# Mutating an antibody Fv against a GIY-YIG domain-containing protein

The target was a bacterial GIY-YIG domain-containing protein.

Target sequence: MNKRGFVYILTNQNQTVLYIGVTSNLKQRIYQHKNMLVEGFSKKYRTHKLVYYEIAENIESAILREKQLKRWHKDWKVNLIKQSNPDLDDLYDSL

Starting Fv, with its heavy chain (HC) and light chain (LC) each numbered sequentially: VH: QVQLQESGPGLVKPSETLSLTCTVSGFPINKGFLHWVRQAPGKGLEWLGVIMLDGYTYYNTPFTSRLTISVDTSKNQFSLKLSSVTAADTAVYYCARLGRGGSDHWGQGTLVTVSS VL: EIVLTQSPDFQSVTPKEKVTITCRASQSVLKFLHWYQQKPDQSPKLLIKHASTLESGIPSRFSGSGSGTDFTLTINSLEAEDAATYYCQQSIVTPLTFGQGTKLEIK

Backbone model:
Amino acid sequence: MNKRGFVYILTNQNQTVLYIGVTSNLKQRIYQHKNMLVEGFSKKYRTHKLVYYEIAENIESAILREKQLKRWHKDWKVNLIKQSNPDLDDLYDSL
Amino acid sequence: QVQLQESGPGLVKPSETLSLTCTVSGFPINKGFLHWVRQAPGKGLEWLGVIMLDGYTYYNTPFTSRLTISVDTSKNQFSLKLSSVTAADTAVYYCARLGRGGSDHWGQGTLVTVSS
Amino acid sequence: EIVLTQSPDFQSVTPKEKVTITCRASQSVLKFLHWYQQKPDQSPKLLIKHASTLESGIPSRFSGSGSGTDFTLTINSLEAEDAATYYCQQSIVTPLTFGQGTKLEIK
């Protein structure tokens, strides 16, 4: 069984900032974000709340999807998230 | 008023391509998440795939090599093509809109029979 | 893939009785669980969204409860028109999945 890829979106507590990432191990990666173990944008803006993710066939497909989503206007990303998660609940505990 | 309606041939020969169209009225097709669900005779509901706002598609794993979902925004239609069909693909096919809480609008369904 | 298991598969019930149908998820779906009713030769119809929110136009005898992995649909005084098959469905992650269905018949 080979690696699945995950594309995920995090937000901060005030829900004003979005971070898009990709990983082969979603639960571990979100744990790292929540414990400030990922350098850069996510740590700086404290985007720790998992509000959306997609499972891709492999990591390469997830990377392509991540690039597509990063080009979107923020309003389009918010609409995508709210389609499945309108209250912006943290999805971490379902992992 | 949101309305979805499936159309296409009711009979398809084995090994050929099943092709269906869903005509949407009451909202612009590029503003929603649209998906296909099927139901074999006497069986439960089976999710096939979704097309998202930007045209990105997700297909259920058993169908990734045979299924294509696409949109035609000029006609406000989205479509399903399933290649290399067998008798196991005989089902009622539904198009539906995925709302912010489940699938809130469904077409009436169209039976497709795969037979020689 | 998240598997949803409904119980019972089939139930024959007397009108005006309370009916309970359960749905168990193979992993937590939080509140992202929905219930549908499908009458013979008809499309599915959304009854309950997000575990417990009644869809507009659905009779108040229908209610839903639960979160995480265990969910219940309740019909609190069954009527003849409630003879149908009921499905749960999760929307937390693709692929979206349905329970196998619960068929209710009226005695």

Every structure and binding effect described here was predicted by computation rather than measured.

## Round 1: HC R100H + LC F32Y

Introducing HC R100H + LC F32Y into the starting Fv, the first template, greatly reduced predicted binding. HC Arg100, in CDR-H3, had rested against target Lys82 and Pro86, and LC Phe32, in CDR-L1, against target Asn85 and Leu91. The variant could not be placed reliably on the target. Histidine's shorter reach and lesser charge may have mattered, as may tyrosine's added hydroxyl, but their effects could not be separated. Neither mutation was kept.

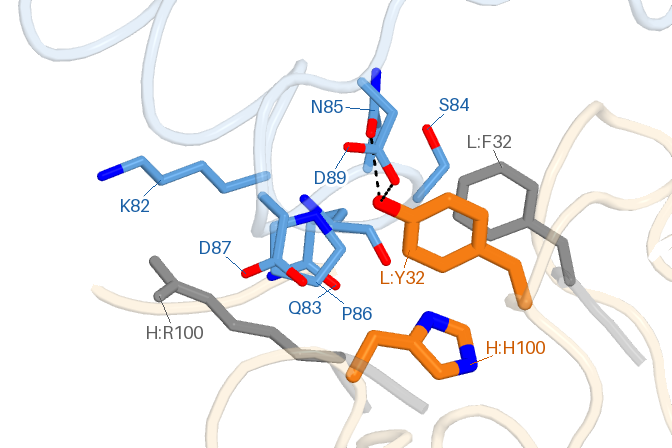
HC R100H + LC F32Y near target Lys82, Asn85 and Pro86, with old side chains in gray, new ones in orange and target residues in blue. Only one of the repeated predictions is pictured each time, with dashes for its possible hydrogen bonds; some don't hold up in repeat predictions, and the text doesn't count them.

## Round 2: HC F33W

With HC F33W, in CDR-H1, predicted binding was improved. Phenylalanine had lain against Leu80 and Gln83 on a target helix. Tryptophan preserved those contacts and also reached Tyr52 on a target strand, suggesting that its larger ring system bridged the helix and strand more fully. This variant became the template.

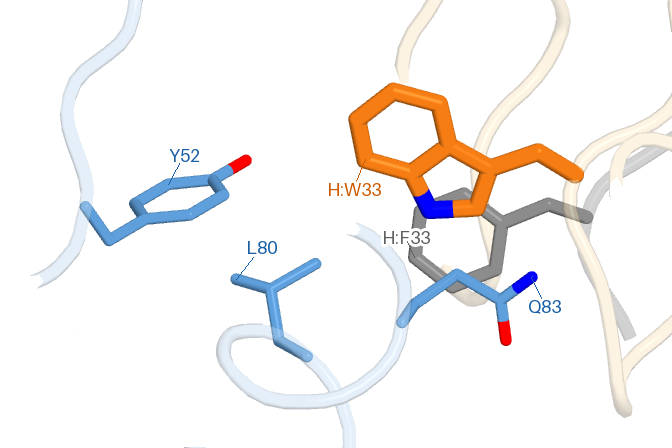
HC F33W with target Tyr52, Leu80 and Gln83.

## Round 3: LC V93Y

The CDR-L3 mutation LC V93Y made predicted binding much weaker. Valine had fitted against target Tyr53 and Ile55, whereas the variant gave no dependable model of the complex. A plausible reading was that this strand surface accommodated a compact aliphatic group but lacked room for a long phenolic side chain. The template retained valine.

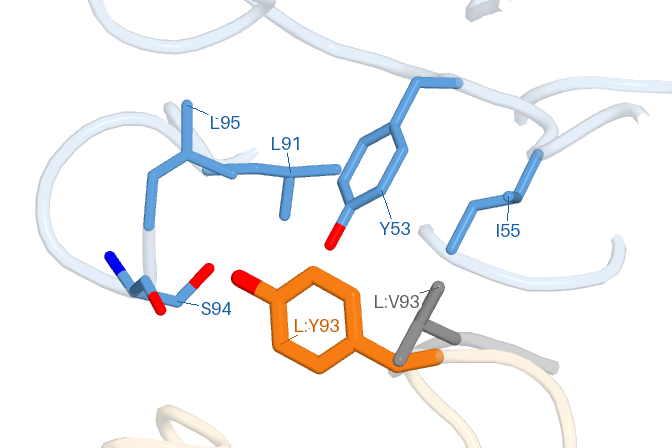
LC V93Y superimposed on the template's pose, near target Tyr53, Ile55 and Leu91.

## Round 4: LC L30D

After LC L30D, in CDR-L1, predicted binding was sharply reduced. Leucine had contacted target Leu91 and Ser94, and the variant's binding orientation was uncertain. Aspartate probably removed useful nonpolar surface while placing a charge near target Asp89 and Asp90, where it could be repelled. The mutation was discarded.

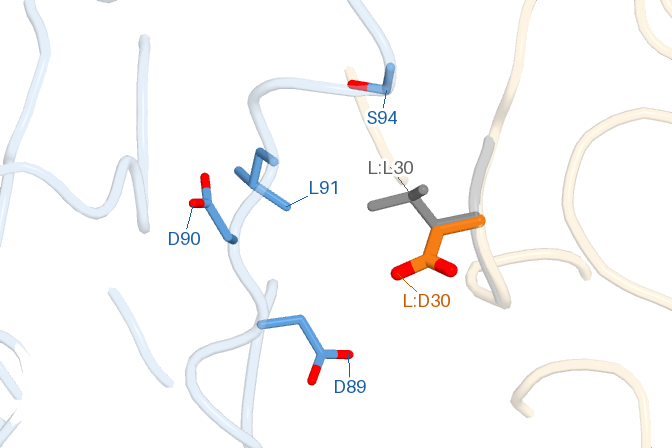
LC L30D overlaid on the template's pose, with target Asp89, Asp90, Leu91 and Ser94.

## Round 5: HC G32Y + LC V93I

Combining HC G32Y + LC V93I gave stronger predicted binding, and both entered the template. HC Tyr32, in CDR-H1, only grazed target Gln83, as glycine had. LC Ile93 kept valine's contacts with target Tyr53 and Ile55, offering a little more aliphatic surface.

Other contacts shifted. The backbones of HC Lys31 and Trp33 gained hydrogen bonds to target Gln83 while that of HC Leu98 lost its own, and HC Trp33 reached target Ser84. HC Arg100 left target Lys82, and LC Gln27 lost a hydrogen bond to the backbone of target Ser94. CDR-H1 may have settled more favorably against the helix, but neither mutation could be credited alone.

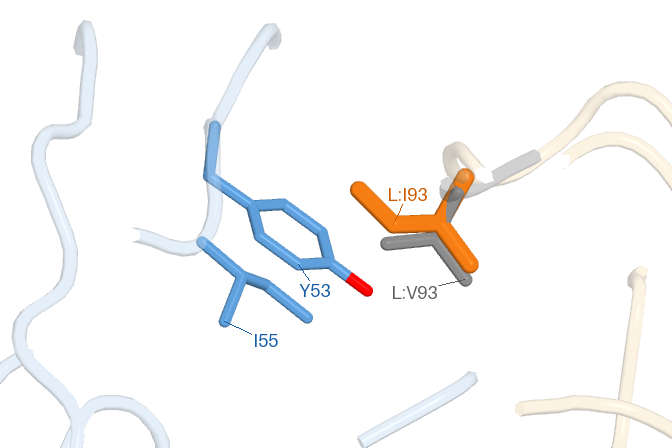
LC V93I beside target Tyr53 and Ile55.

## Round 6: HC R100Y

HC R100Y reduced predicted binding. In the current template, arginine hydrogen-bonded to target Asn79 and lay along target Gln83. Tyrosine made only glancing contact with target Gln83 and Pro86, and HC Trp33 lost touch with target Ser84. A rigid ring seemed less able to follow this surface than arginine's flexible chain, so arginine stayed.

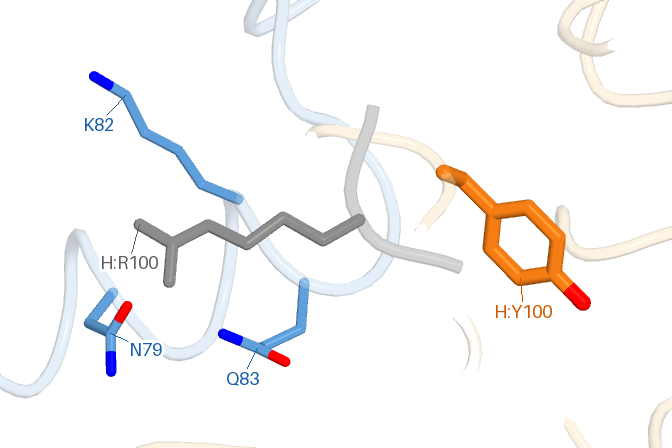
HC R100Y with target Asn79, Lys82 and Gln83.

## Round 7: HC R100N

At the same position, HC R100N left predicted binding weaker than the template's. Asparagine contacted target Ser84 but reproduced neither the hydrogen bond to target Asn79 nor the packing against target Gln83. Polarity alone apparently could not replace arginine's length or charge, and the template was left as it was.

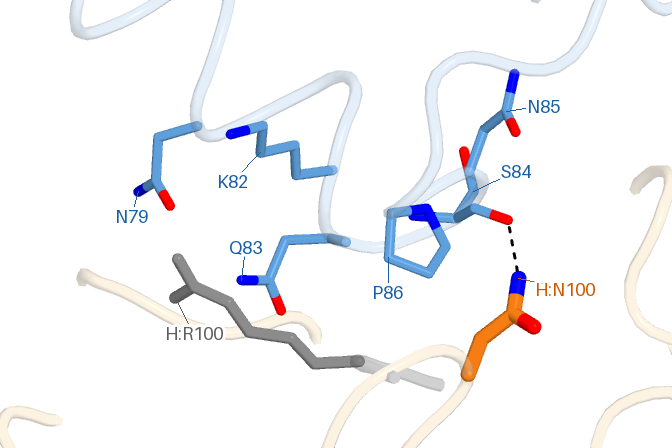
HC R100N among target Asn79, Gln83, Ser84 and Pro86.

## Round 8: HC Y56D

When HC Y56D was made in CDR-H2, predicted binding was greatly reduced. Tyrosine had leaned against target Arg65, and no trustworthy arrangement emerged for the variant. Although aspartate can pair with arginine, HC Asp54 already supplied that salt bridge. The mutation may therefore have traded a useful ring for a redundant charge, and it was not retained.

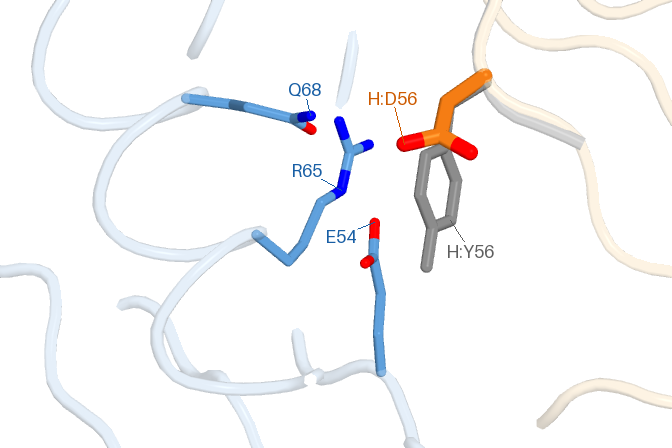
HC Y56D placed on the template's pose, near target Glu54, Arg65 and Gln68.

## Round 9: LC P95H

LC P95H, in CDR-L3, improved predicted binding. Proline had made no consistent target contact, and histidine merely brushed target Ile55, so direct contacts explained little. In the other chain, HC Met52 gained contact with target Glu54, HC Tyr58 hydrogen-bonded to that same residue, and HC Leu53 gained target Trp72 while releasing target Gln83. Removing proline's backbone constraint may have allowed neighboring loops to adjust. The histidine was carried forward.

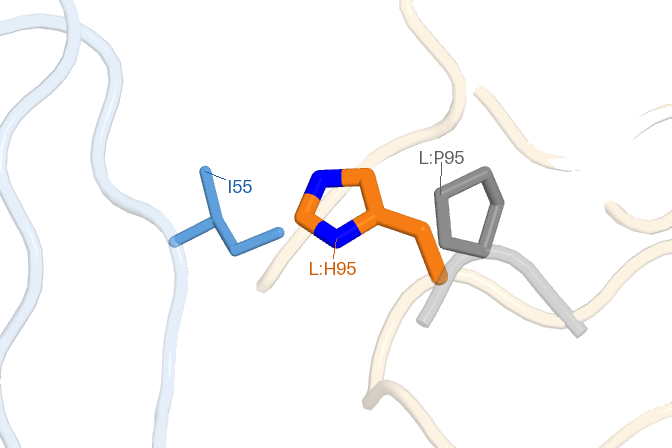
LC P95H next to target Ile55.

## Round 10: HC Y56T

With HC Y56T, predicted binding was far weaker. The template's tyrosine had covered target Arg65 and Gln68. Threonine still touched the arginine and even hydrogen-bonded to it, but no longer reached the glutamine. Together with round 8, this suggested that the broad aromatic face was worth more than a small polar partner for the arginine. Tyrosine remained.

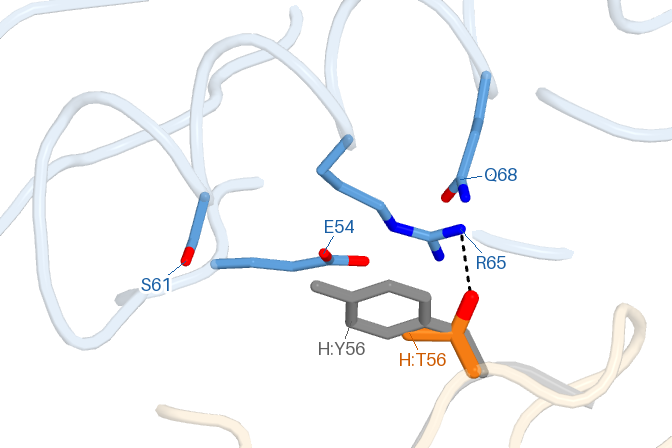
HC Y56T with target Glu54, Ser61, Arg65 and Gln68.

## Round 11: HC I29V + HC Y58I

The pair HC I29V + HC Y58I reduced predicted binding and was set aside. HC position 29, in CDR-H1, had no persistent target contact with either side chain. In CDR-H2, HC Tyr58 had both lain against and hydrogen-bonded to target Glu54, which isoleucine scarcely reached. HC Leu53 also lost target Trp72. Removal of the tyrosine offered the more direct explanation, although an effect of valine on loop shape could not be excluded.

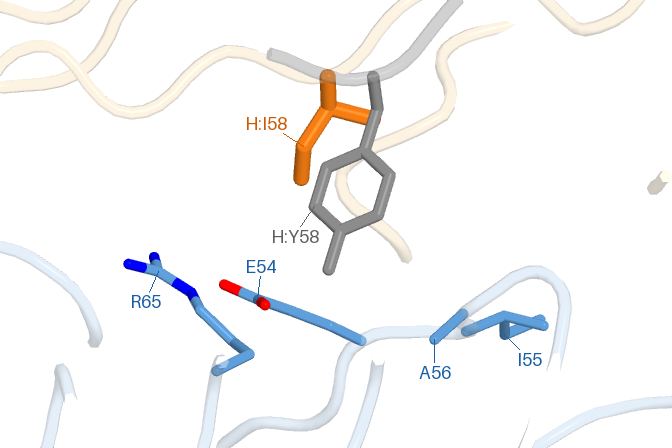
HC Y58I near target Glu54, Ile55, Ala56 and Arg65.

## Round 12: HC Y32F + HC G101L

For HC Y32F + HC G101L, predicted binding was severely reduced. HC Tyr32 had only skimmed target Gln83, and HC Gly101, in CDR-H3, had no stable target contact. The variant's placement was unresolved, so contacts did not explain the loss. Leucine might have crowded the loop, or the tyrosine hydroxyl might have had a structural role. Both mutations were dropped.

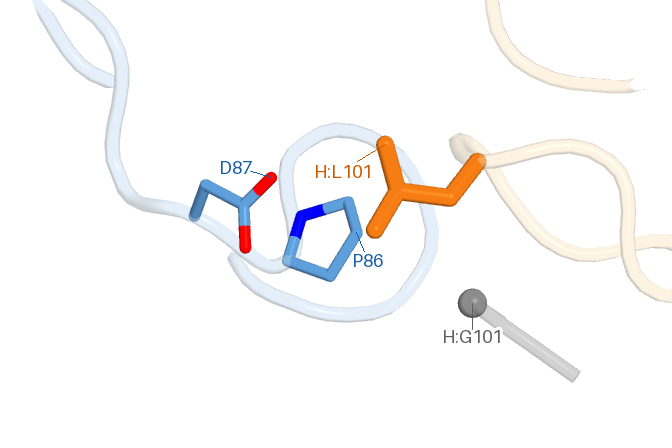
HC G101L superimposed on the template's pose, beside target Pro86 and Asp87.

## Round 13: HC Y58T

HC Y58T produced much weaker predicted binding. Threonine made no lasting target contact, forfeiting tyrosine's hydrogen bond and packing with target Glu54. HC Met52 also lost target Glu54, HC Leu53 lost target Trp72, and the HC Trp33 backbone lost its bond to target Gln83. A new contact between HC Arg100 and target Pro86 did not compensate. Tyrosine appeared to help position the wider HC surface, and it was kept.

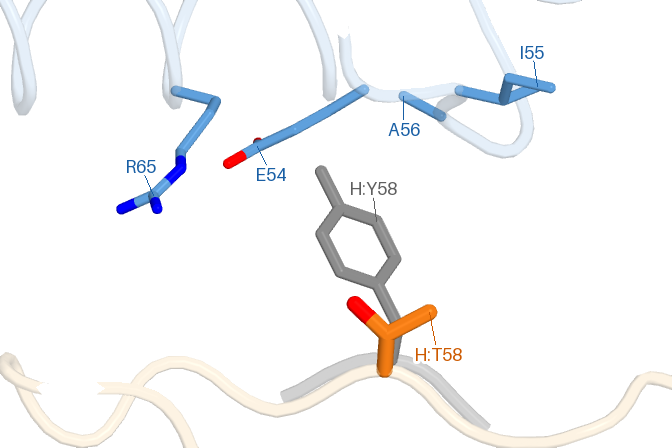
HC Y58T with target Glu54, Ile55, Ala56 and Arg65.

## Round 14: HC L53M + LC S28L

After HC L53M + LC S28L, predicted binding was stronger, and the variant became the template. In CDR-H2, methionine maintained leucine's contacts with target Trp72, Asn79 and Leu80 and added target Gln83. In CDR-L1, LC Leu28 met target Ser94, as serine had. LC Ile92 also gained target Ser94, while HC Arg100 gained target Pro86 and gave up its hydrogen bond to target Asn79. Fuller packing on either chain could have accounted for the improvement.

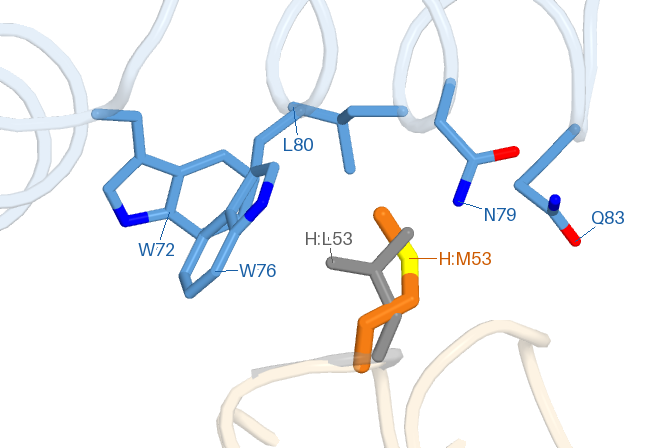
HC L53M among target Trp72, Trp76, Asn79, Leu80 and Gln83.

## Round 15: LC I92L

LC I92L, in CDR-L3, left predicted binding essentially unchanged. Both isomers rested against target Ser94, suggesting that the branch point mattered little there. HC Arg100 regained its hydrogen bond to target Asn79 and lost target Pro86, an apparently even exchange. The template kept isoleucine.

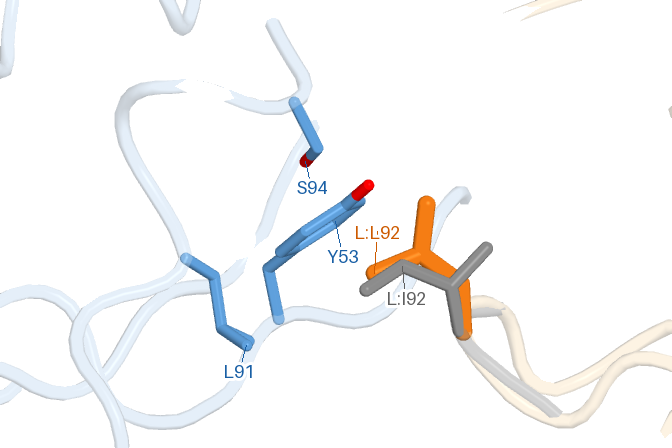
LC I92L near target Tyr53, Leu91 and Ser94.

## Round 16: HC G101N + LC S91T

With HC G101N + LC S91T, predicted binding was about the same. The glycine now lay at the fringe of target Lys82 and Pro86, and asparagine grazed only the lysine. In CDR-L3, serine and threonine alike made marginal contact with target Ser84. These peripheral positions seemed to tolerate modest polar side chains, but neither mutation was adopted.

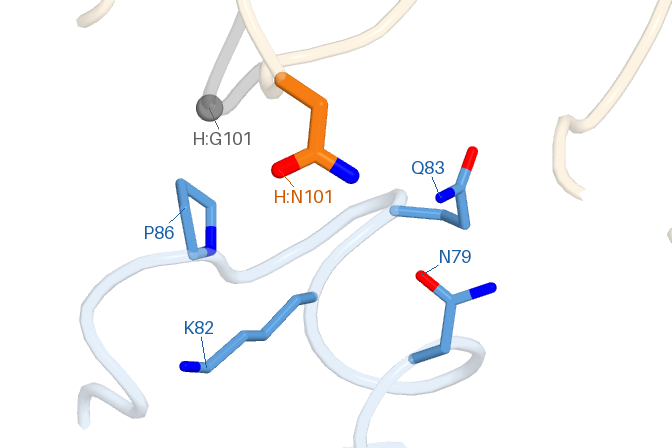
HC G101N with target Asn79, Lys82, Gln83 and Pro86.

## Round 17: HC W33S + HC M53L

Making HC W33S + HC M53L reduced predicted binding. HC Ser33 kept the backbone hydrogen bond to target Gln83 and added a side-chain bond, but surrendered tryptophan's packing with target Tyr52, Leu80, Gln83 and Ser84. HC Leu53 retained target Trp72 and Leu80 but lost Asn79 and Gln83, and HC Met52 lost target Glu54. The extra hydrogen bond apparently could not offset the combined loss of packing, and the template stood.

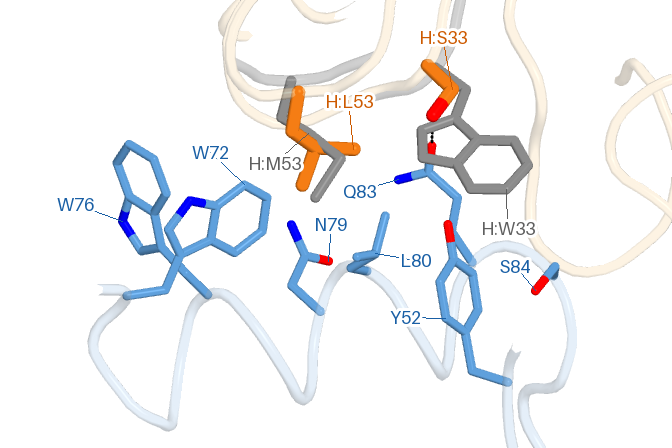
HC W33S + HC M53L near target Tyr52, Trp72, Leu80, Gln83 and Ser84.

## Round 18: HC Y32H + LC L30W

HC Y32H + LC L30W made predicted binding far weaker. HC Tyr32 had lightly touched target Gln83, while LC Leu30 had nestled against target Leu91, Asp93 and Ser94. The variant could not be oriented with confidence. Tryptophan may have been too bulky for the leucine's site, although histidine could also have contributed. Neither mutation was kept.

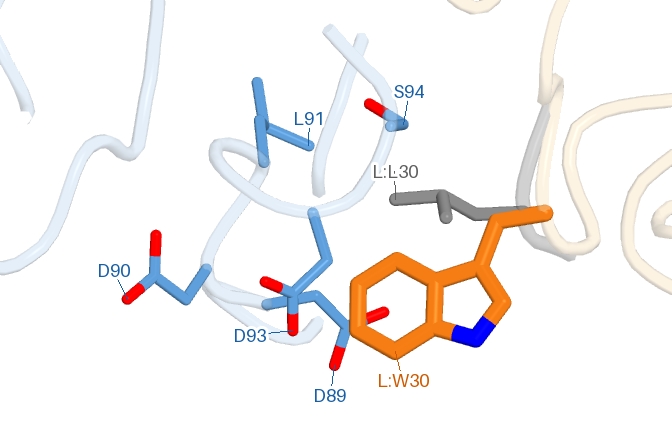
LC L30W overlaid on the template's pose, with target Leu91, Asp93 and Ser94.

## The resulting design

The best design was the template from round 14, carrying HC G32Y + F33W + L53M and LC S28L + V93I + P95H. Its predicted binding was much stronger than that of the starting Fv, and its interface was modelled with confidence.

Final sequence: VH: QVQLQESGPGLVKPSETLSLTCTVSGFPINKYWLHWVRQAPGKGLEWLGVIMMDGYTYYNTPFTSRLTISVDTSKNQFSLKLSSVTAADTAVYYCARLGRGGSDHWGQGTLVTVSS VL: EIVLTQSPDFQSVTPKEKVTITCRASQLVLKFLHWYQQKPDQSPKLLIKHASTLESGIPSRFSGSGSGTDFTLTINSLEAEDAATYYCQQSIITHLTFGQGTKLEIK

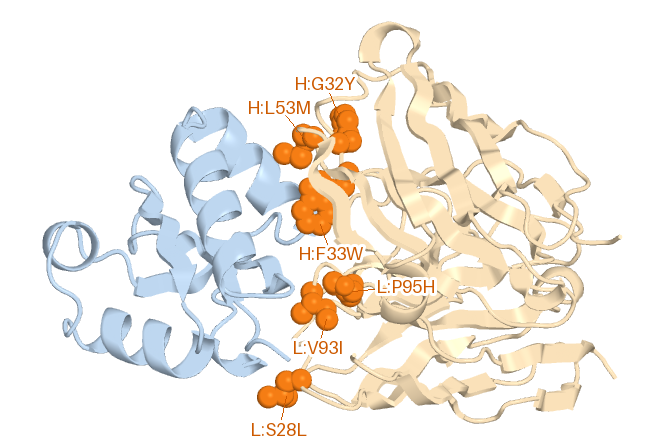
The whole final complex, with the target in pale blue, the Fv in pale orange and side chains that differ from the start as orange spheres.

## What the predictions favored

On the HC, the predictions favored broad packing around target Leu80 and Gln83. Tryptophan at HC 33 extended it to target Tyr52, flexible methionine at HC 53 spanned to target Trp72, and the CDR-H1 backbone supplied hydrogen bonds. Tyrosine was preferred at HC 56, against target Arg65 and alongside the HC Asp54 salt bridge, and at HC 58, where it joined HC Met52 at target Glu54. Arginine outperformed the alternatives tried at HC 100.

On the LC, the favored designs had medium-sized aliphatic side chains at position 30, against target Leu91, at position 93, against target Tyr53, and at positions 28 and 92, around target Ser94. Histidine was preferred to proline at LC 95, probably for indirect reasons. LC Lys31 paired with target Asp87 and Asp89, while the rings of LC Phe32 and His50 met target Asn85 and Pro86, respectively, although none of these LC residues was varied alone.

The predictions argued against an acid at LC 30, a large aromatic at LC 93, and small polar replacements for the contacting HC aromatics, even where the replacement made a new hydrogen bond.